A binder for this DUF1934 domain-containing protein from Halobacteroidaceae has a mixed surface to satisfy. Strands bearing oily and aromatic side chains lie beside loops with charges and exposed backbone, so a nanobody must cover the first without stranding the polar groups of the second. All structures and outcomes here are computed, and none has been measured in an experiment.

Target: MTKEVSIKITGKQKNGTEETEINNHTKGKFYNKQGTYYLRYQEEAKGLKGVNTTLKIEDNQVTLIRQGKVRTIQEFMPQTKTKFDYKTPYGRLELEIEVEILNVNIGSRAGEINLKYQLYDKQGLIGTNWLNIVYKEE

Starting nanobody: QVQLVESGGGLVQSGDSLRLSCTASGRILLFAPIGWYRQAPGKRRELVADILSDGIINYADSVKGRFTISRDNTKDTVYLQMNSLKPEDTAVYYCNAEGLVIPVQYWGKGTQVTVSS

The two are predicted to dock like this:
């Protein structure tokens, strides 16, 4: 059963001592498919306009999927390094995430996902990212 | 400090050219859109030119045909070539870019461009 939800997204990026934040409020769909939960929404950031994001939510793993002019599949598992490709019209980047915090609180009417992870490229650590996503049934 | 760093501003005469550059300071993965805004005294900050994530380039009407934006993806650097400068182009020019993965907005501190008549 697919539900219409309101979604609040807070993203933070810390590079050295500098920390930058973005907040977004959007609408999307929440559904269960064969025991796996999905949260789907369109990205509103200017650089991600027209890109759909799907969060595949499992007990101990969240997978972020972007589809459109930006394409990526990012797997978040506790205390795990995961390599991924980030594909844009300008080219492909090989990146790696190391998850520090993954908290998932899924309910039928509301839920919260909280992620903290380090982002790497081939040259080493880029910075620390934080992603907090809260949804609630409309 | 991690930030966008602009350079190339200055005082010039009407009809002159300037080239602005904006480079990431530190470890930032930048994503389109990336571009230039300006703020003249007593006015709101306005878009001058940007490069969108699909490669489309936009210019403000007031600068079309005179200004050219370009990007060097290998250096995380964007340029604004400003030709046929006019006194009304006088402003602080700011670099703006979106972060990769988490689309936070980055702003430079600005570089002054002054065009005398």
């Amino acid at each position: 059963m697919t539900k219409e939800v309101s979604i609040k997204i807070t993203g933070k990026q810390k590079n050295g001592t500098e920390e930058t934040e973005i907040n977004n409020h959007t609408k999307g769909k929440f559904y269960n498919k064969q025991g796996t939960y999905y949260l789907r929404y369109q990205e509103e950031a200017k650089g991600l306009k027209g890109v759909n994001t799907t969060l595949k939510i499992e007990d101990n793993q969240v997978t972020l999927i972007r589809q459109g002019k930006v394409r990526t599949i990012q797997e978040f598992m506790p205390q795990t390094k995961t390599k991924f490709d980030y594909k844009t019209p300008y080219g492909r980047l090989e990146l790696e995430i190391e998850v520090e915090i993954l908290n998932v609180n899924i309910g039928s009417r509301a839920g919260e996902i909280n992620l903290k992870y380090q982002l790497y490229d081939k040259q080493g650590l880029i910075g620390t990212n934080w992603l907090n996503i809260v949804y609630k049934e409309e | 400090q991690v930030q966008l760093v602009e350079s190339g501003g200055g005082l010039v005469q009407s009809g002159d050219s300037l080239r602005l550059s904006c480079t990431a300071s530190g470890r930032i993965l930048l994503f389109a859109p990336i571009g230039w805004y300006r703020q003249a005294p007593g006015k709101r900050r306005e878009l001058v030119a940007d490069i969108l994530s699909d490669g489309i380039i936009n210019y403000a009407d007031s600068v079309k045909g005179r200004f050219t934006i370009s990007r060097d993806n290998t250096k995380d650097t964007v340029y604004l070539q400003m030709n046929s400068l006019k006194p009304e182009d006088t402003a602080v020019y700011y670099c703006n870019a979106e972060g990769l993965v988490i689309p936070v907005q980055y702003w430079g501190k600005g570089t002054q461009v002054t065009v005398s008549s």

Residues are numbered sequentially along each chain, without an antibody scheme. Each round makes replacements in the template, the best nanobody so far, and is compared with it.

## Round 1: position 102

In CDR3, I102 rests against the target's G11, N129 and L131. What does the much larger ring of I102→W do?

Result: The variant scores below the template. Tryptophan reaches target I9, L64 and I133 and hydrogen-bonds to Y117, but leaves G11 and N129. The new contacts may not repay the cost of fitting such bulk.

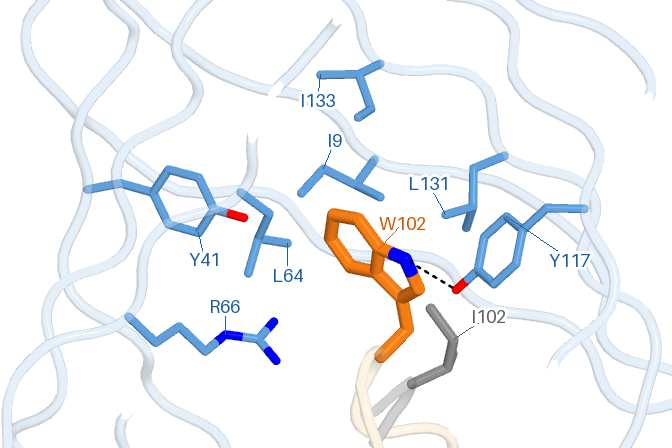
I102→W near target I9, L64 and Y117, with the old side chain gray, the new one orange and target residues blue. Only one of the repeated predictions is pictured each time, with dashes for its possible hydrogen bonds; the description keeps to bonds found in a majority of the models.

## Round 2: position 27

R27 in CDR1 forms a salt bridge with target D121 and touches I126. How does reversing its charge, R27→D, fare?

Result: The modelled interaction gets much weaker. Aspartate touches target L93 and its backbone bonds to D121, but two negative charges now sit close together. Repulsion has probably replaced attraction.

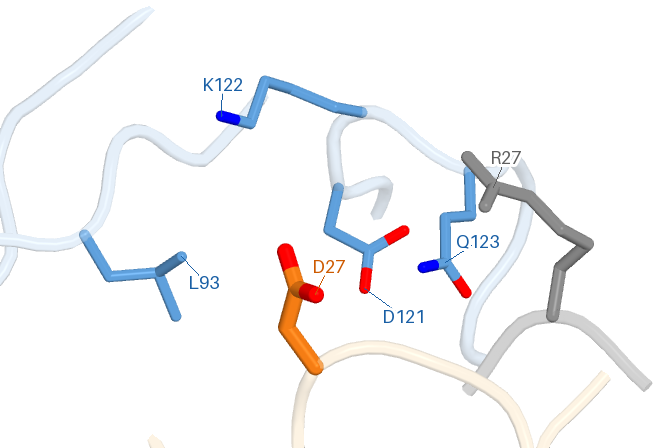
R27→D near target L93 and D121, with the old binder laid onto the new pose.

## Round 3: position 100

L100 in CDR3 lies against target Y86 and L93, with a backbone hydrogen bond to Q13. What follows from L100→W?

Result: This design scores far below the template. Tryptophan keeps both packing partners, while its backbone bonds to target R66 and Y86 instead. The ring may force the loop to resettle.

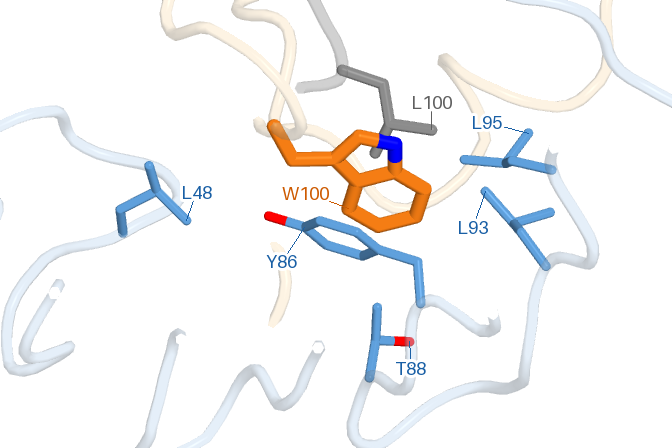
L100→W beside target Y86, T88 and L93.

## Round 4: position 98

The side chain of E98 in CDR3 hydrogen-bonds to the backbone of target G47. How does E98→R compare?

Result: The modelled interaction weakens. Arginine loses that bond and only grazes target K46. A backbone NH beside a lysine plausibly prefers an acidic partner.

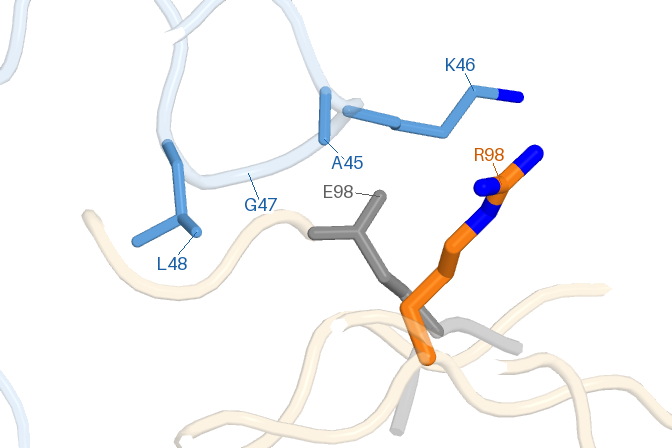
E98→R beside target K46 and G47.

## Round 5: CDR1 and CDR3

Binder R27 pairs with target D121, L29 touches I126, P103 meets A45 and L48, and V104 covers Q13 and T20 through I22. What comes of R27→N + L29→F + P103→G + V104→F?

Result: The pose shifts, and the design scores far below the template. F104 spreads over target G11 to Q13, I22 and N129, but the other new residues make little contact. The lost salt bridge and a floppier CDR3 are possible causes that cannot be separated.

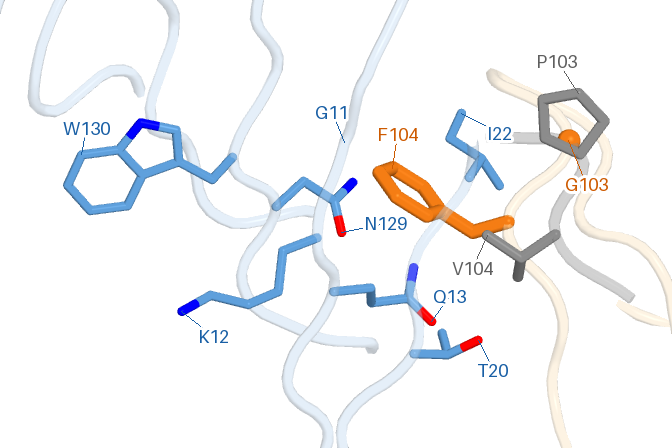
V104→F + P103→G near target G11, Q13 and I22.

## Round 6: position 32

A32 in CDR1 has no steady contact with the target. What happens with the polar amide of A32→N?

Result: The variant scores above the template and replaces it. Asparagine settles against target G47 and hydrogen-bonds to its backbone, which is probably easy to reach because glycine has no side chain. Binder Q1 also gains a bond to target N15.

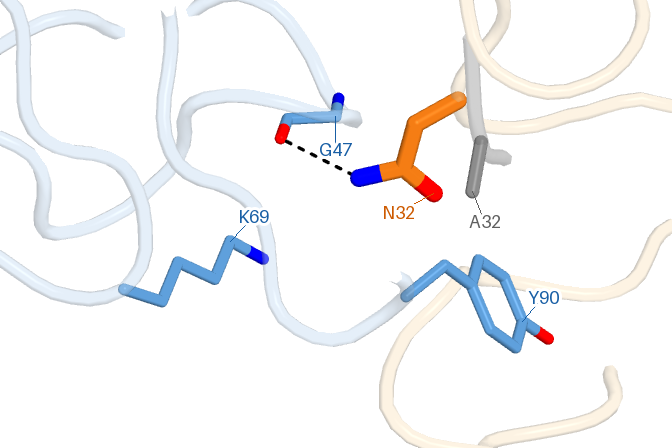
A32→N near target G47, K69 and Y90.

## Round 7: position 27

In this template, R27 bridges to target D121, touches Q123 and bonds to the backbone of G124 and L125. What is the effect of R27→K, which keeps the charge?

Result: The modelled interaction gets weaker. Lysine merely brushes target L93 and D121. Charge alone seems insufficient, since arginine's flat, branched tip can serve several partners at once.

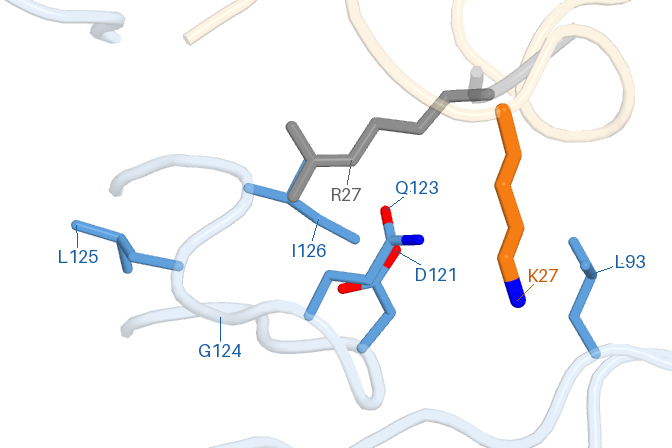
R27→K beside target D121, Q123, G124 and L125.

## Round 8: position 30

L30 in CDR1 leans on target I126. Where does the rigid ring of L30→P leave the design?

Result: It scores below the template. Proline touches target L93 and binder L29 takes over I126, while the nanobody's first residues lose their bonds to target N15. Proline may reshape CDR1, with effects along the chain.

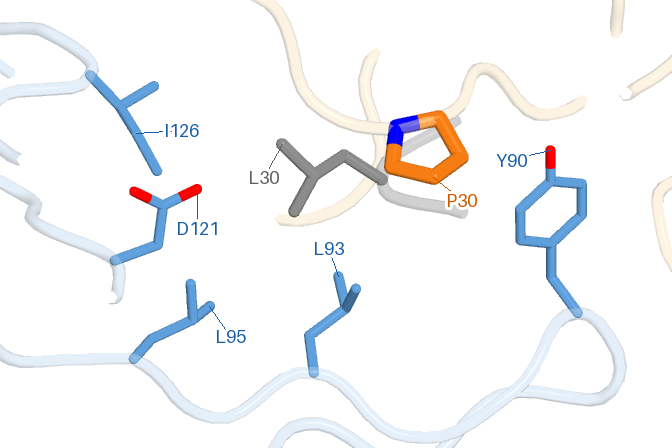
L30→P near target L93 and I126.

## Round 9: across the CDRs

Binder N32 bonds to target G47, D50 pairs with K46, V101 lies on Y86 and L119, and P103 meets I22, A45 and L48. What does N32→Y + D50→W + V101→Y + P103→L produce?

Result: The variant scores far below the template, and no reliable binding arrangement emerges. Every side chain grows and polar anchors are removed, but no single replacement can be blamed.

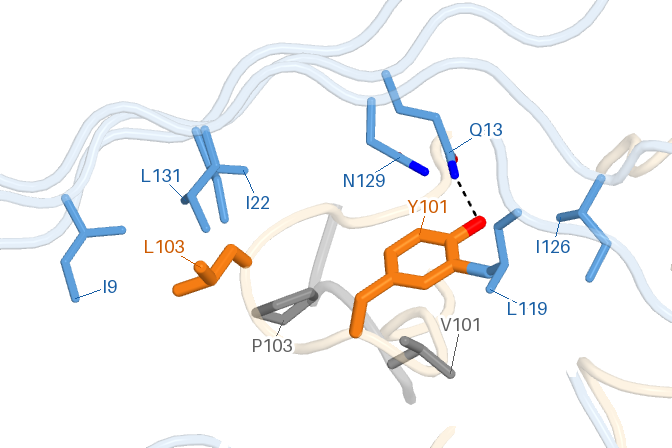
V101→Y + P103→L with target I22, L119 and N129.

## Round 10: CDR2 and CDR3

Binder D50 pairs with target K46, L100 touches Y86 and T88, V101 touches Y86 and L119, and I102 meets N129. How does the conservative set D50→E + L100→I + V101→I + I102→V perform?

Result: The modelled interaction weakens. The salt bridge and N129 contact survive, while I100 moves toward target G47, L48 and V70, and I101 trades L119 for L95. Exact shape may matter here, though the contacts reveal no clear culprit.

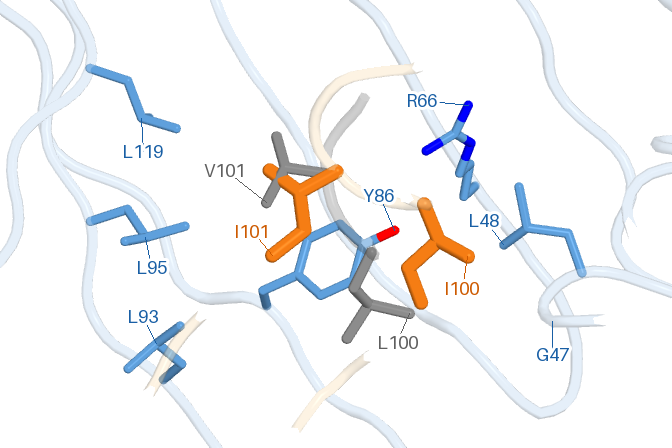
L100→I + V101→I among target L48, Y86, L95 and L119.

## Round 11: polar side chains

Binder L30 touches target I126, S53 touches Y90, L100 lies on Y86 and T88, and Y106 bonds to Q13. What about L30→T + S53→N + L100→H + Y106→R?

Result: This combination scores below the template. N53, H100 and R106 keep those partners, but T30 only grazes target L93, and binder E98 loses its backbone bond to target K46. Thinner hydrophobic cover may contribute.

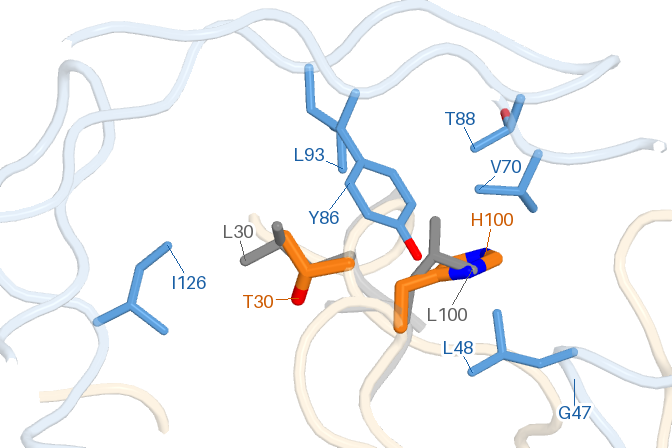
L100→H + L30→T near target Y86, T88, L93 and I126.

## Round 12: across the CDRs

Binder R27 and D50 pair with target D121 and K46, while N32 and E98 bond to the backbone around G47. What follows from R27→Y + N32→I + D50→W + E98→W?

Result: The modelled interaction gets much weaker, with no dependable placement on the target. Exchanging so many polar anchors for oily bulk probably leaves too little to orient the nanobody.

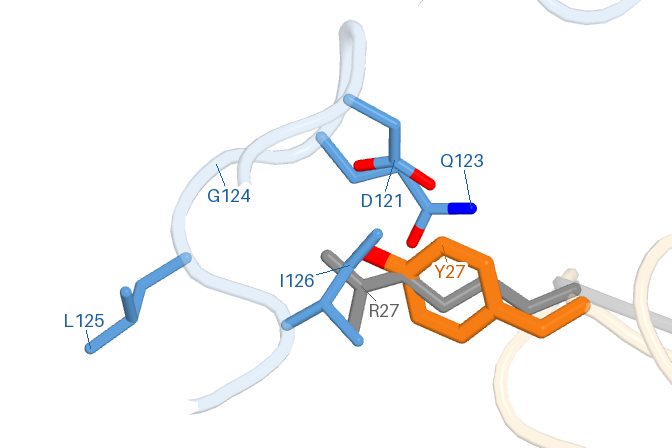
R27→Y near target D121, Q123 and G124, with the variant laid onto the earlier design's pose.

## Round 13: position 104

V104 in CDR3 covers target K12, Q13, T20 and I22. What does the extra carbon of V104→I do?

Result: The design scores about level with the template, which stays. Isoleucine touches the same residues, suggesting room for the carbon but no reward for it.

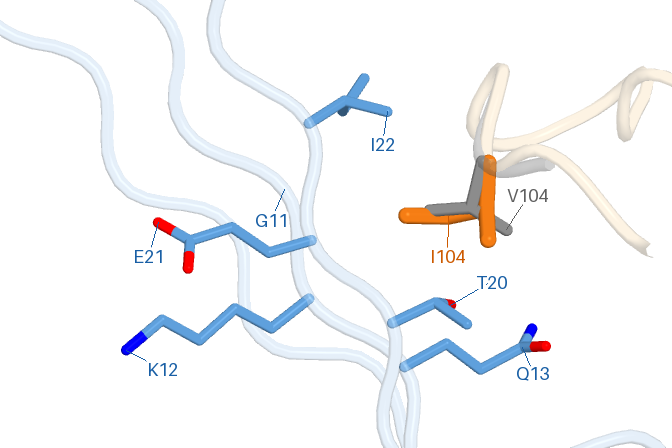
V104→I against target K12, Q13, T20 and I22.

## Round 14: position 53

S53 in CDR2 touches target Y90. How does an aromatic ring, S53→F, fare there?

Result: The modelled interaction gets stronger, and this becomes the template, with N32 retained. Phenylalanine covers target V70, T88, P89 and Y90, probably burying a largely nonpolar patch that serine is too small to span.

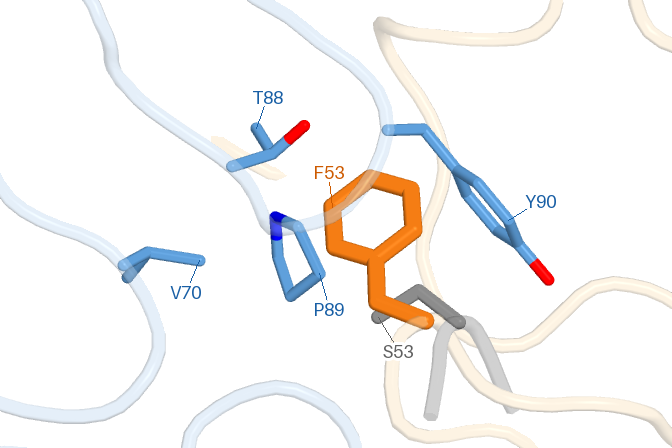
S53→F beside target V70, T88, P89 and Y90.

## Round 15: across the CDRs

Binder N32 bonds to target G47, P33 touches K46, F53 covers the patch around T88, and I102 meets G11 and N129. What comes of N32→S + P33→A + F53→I + I102→L?

Result: The design scores above the template, and all these replacements carry forward. S32 rests on target G47 and L48 without the hydrogen bond, A33 keeps K46, I53 meets K69, V70 and T88, and L102 adds K12 and I22. Binder Y37 gains a bond to target K46. Smaller side chains may let the loops sit closer, but the credit cannot be assigned.

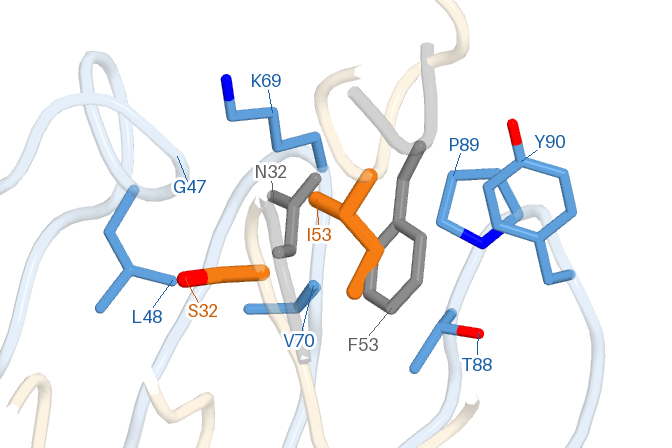
F53→I + N32→S near target G47, L48, K69, V70 and T88.

## Round 16: position 102

L102 touches target G11, K12, I22 and N129. What does the reversal L102→I show?

Result: The modelled interaction is essentially unchanged, and the template keeps leucine. Isoleucine gives up target K12 and I22 at no evident cost, so the previous gain probably comes from the other replacements.

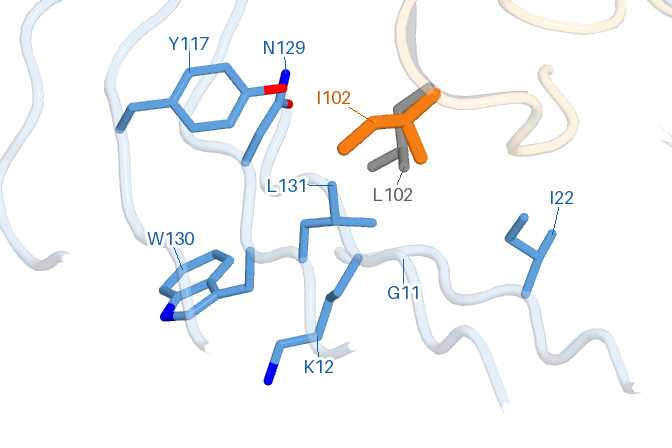
L102→I near target G11, K12, I22 and N129.

## Round 17: position 106

Y106 in CDR3 hydrogen-bonds to target Q13. How does Y106→L compare?

Result: It scores far below the template. Leucine's side chain cannot hydrogen-bond and scarcely reaches target Q13 and T20, and binder R27 also loses its bond to target L125. Reach and polarity probably both count, consistent with arginine keeping the Q13 bond in round 11.

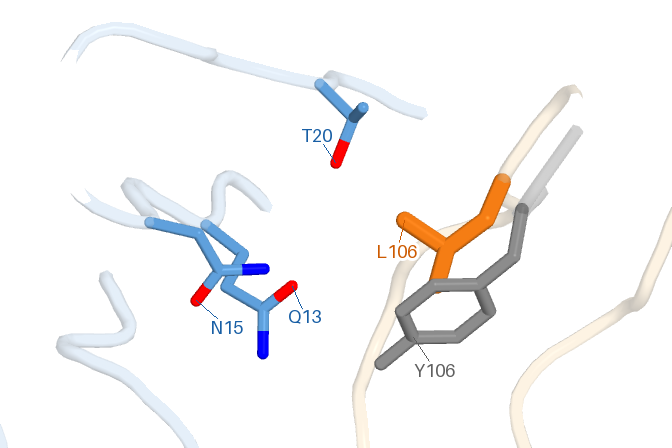
Y106→L near target Q13, N15 and T20.

## What the target wants

The best design comes from round 15 and differs from the start by A32→S + P33→A + S53→I + I102→L. It scores far above the starting nanobody, with a confidently predicted interface.

Final nanobody: QVQLVESGGGLVQSGDSLRLSCTASGRILLFSAIGWYRQAPGKRRELVADILIDGIINYADSVKGRFTISRDNTKDTVYLQMNSLKPEDTAVYYCNAEGLVLPVQYWGKGTQVTVSS

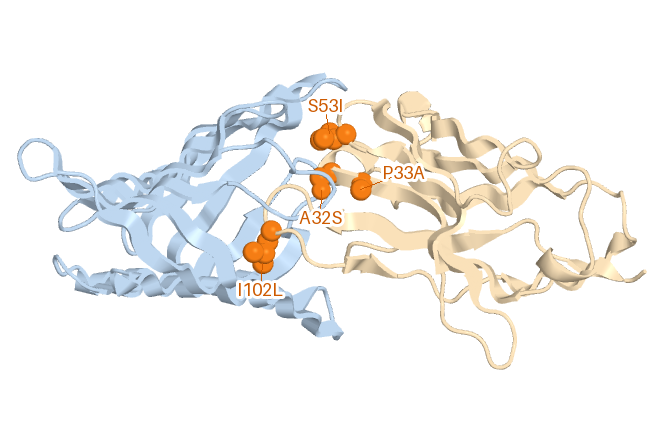
The whole final complex, with the target pale blue, the binder pale orange and side chains that differ from the start as orange spheres.

The predictions favor a hydrophobic CDR3 held in place by polar anchors. Binder positions 100 to 104 suit moderate, nonaromatic side chains against target Y86, L119, G11 and I22, with leucine and isoleucine interchangeable at 102, and valine and isoleucine at 104. Around them, the favored anchors are R27 for target D121 and the nearby backbone, E98 for the K46 and G47 backbone, and Y106 for Q13. D50 pairs with target K46, though it is never tested alone.

At the edges, the models prefer a hydrophobic residue at binder position 53, over target V70 and T88, and a small polar one at 32, beside G47. They disfavor tryptophan at 100 or 102, proline at 30, leucine at 106, charge reversal at 27 or 98, and even lysine in place of R27.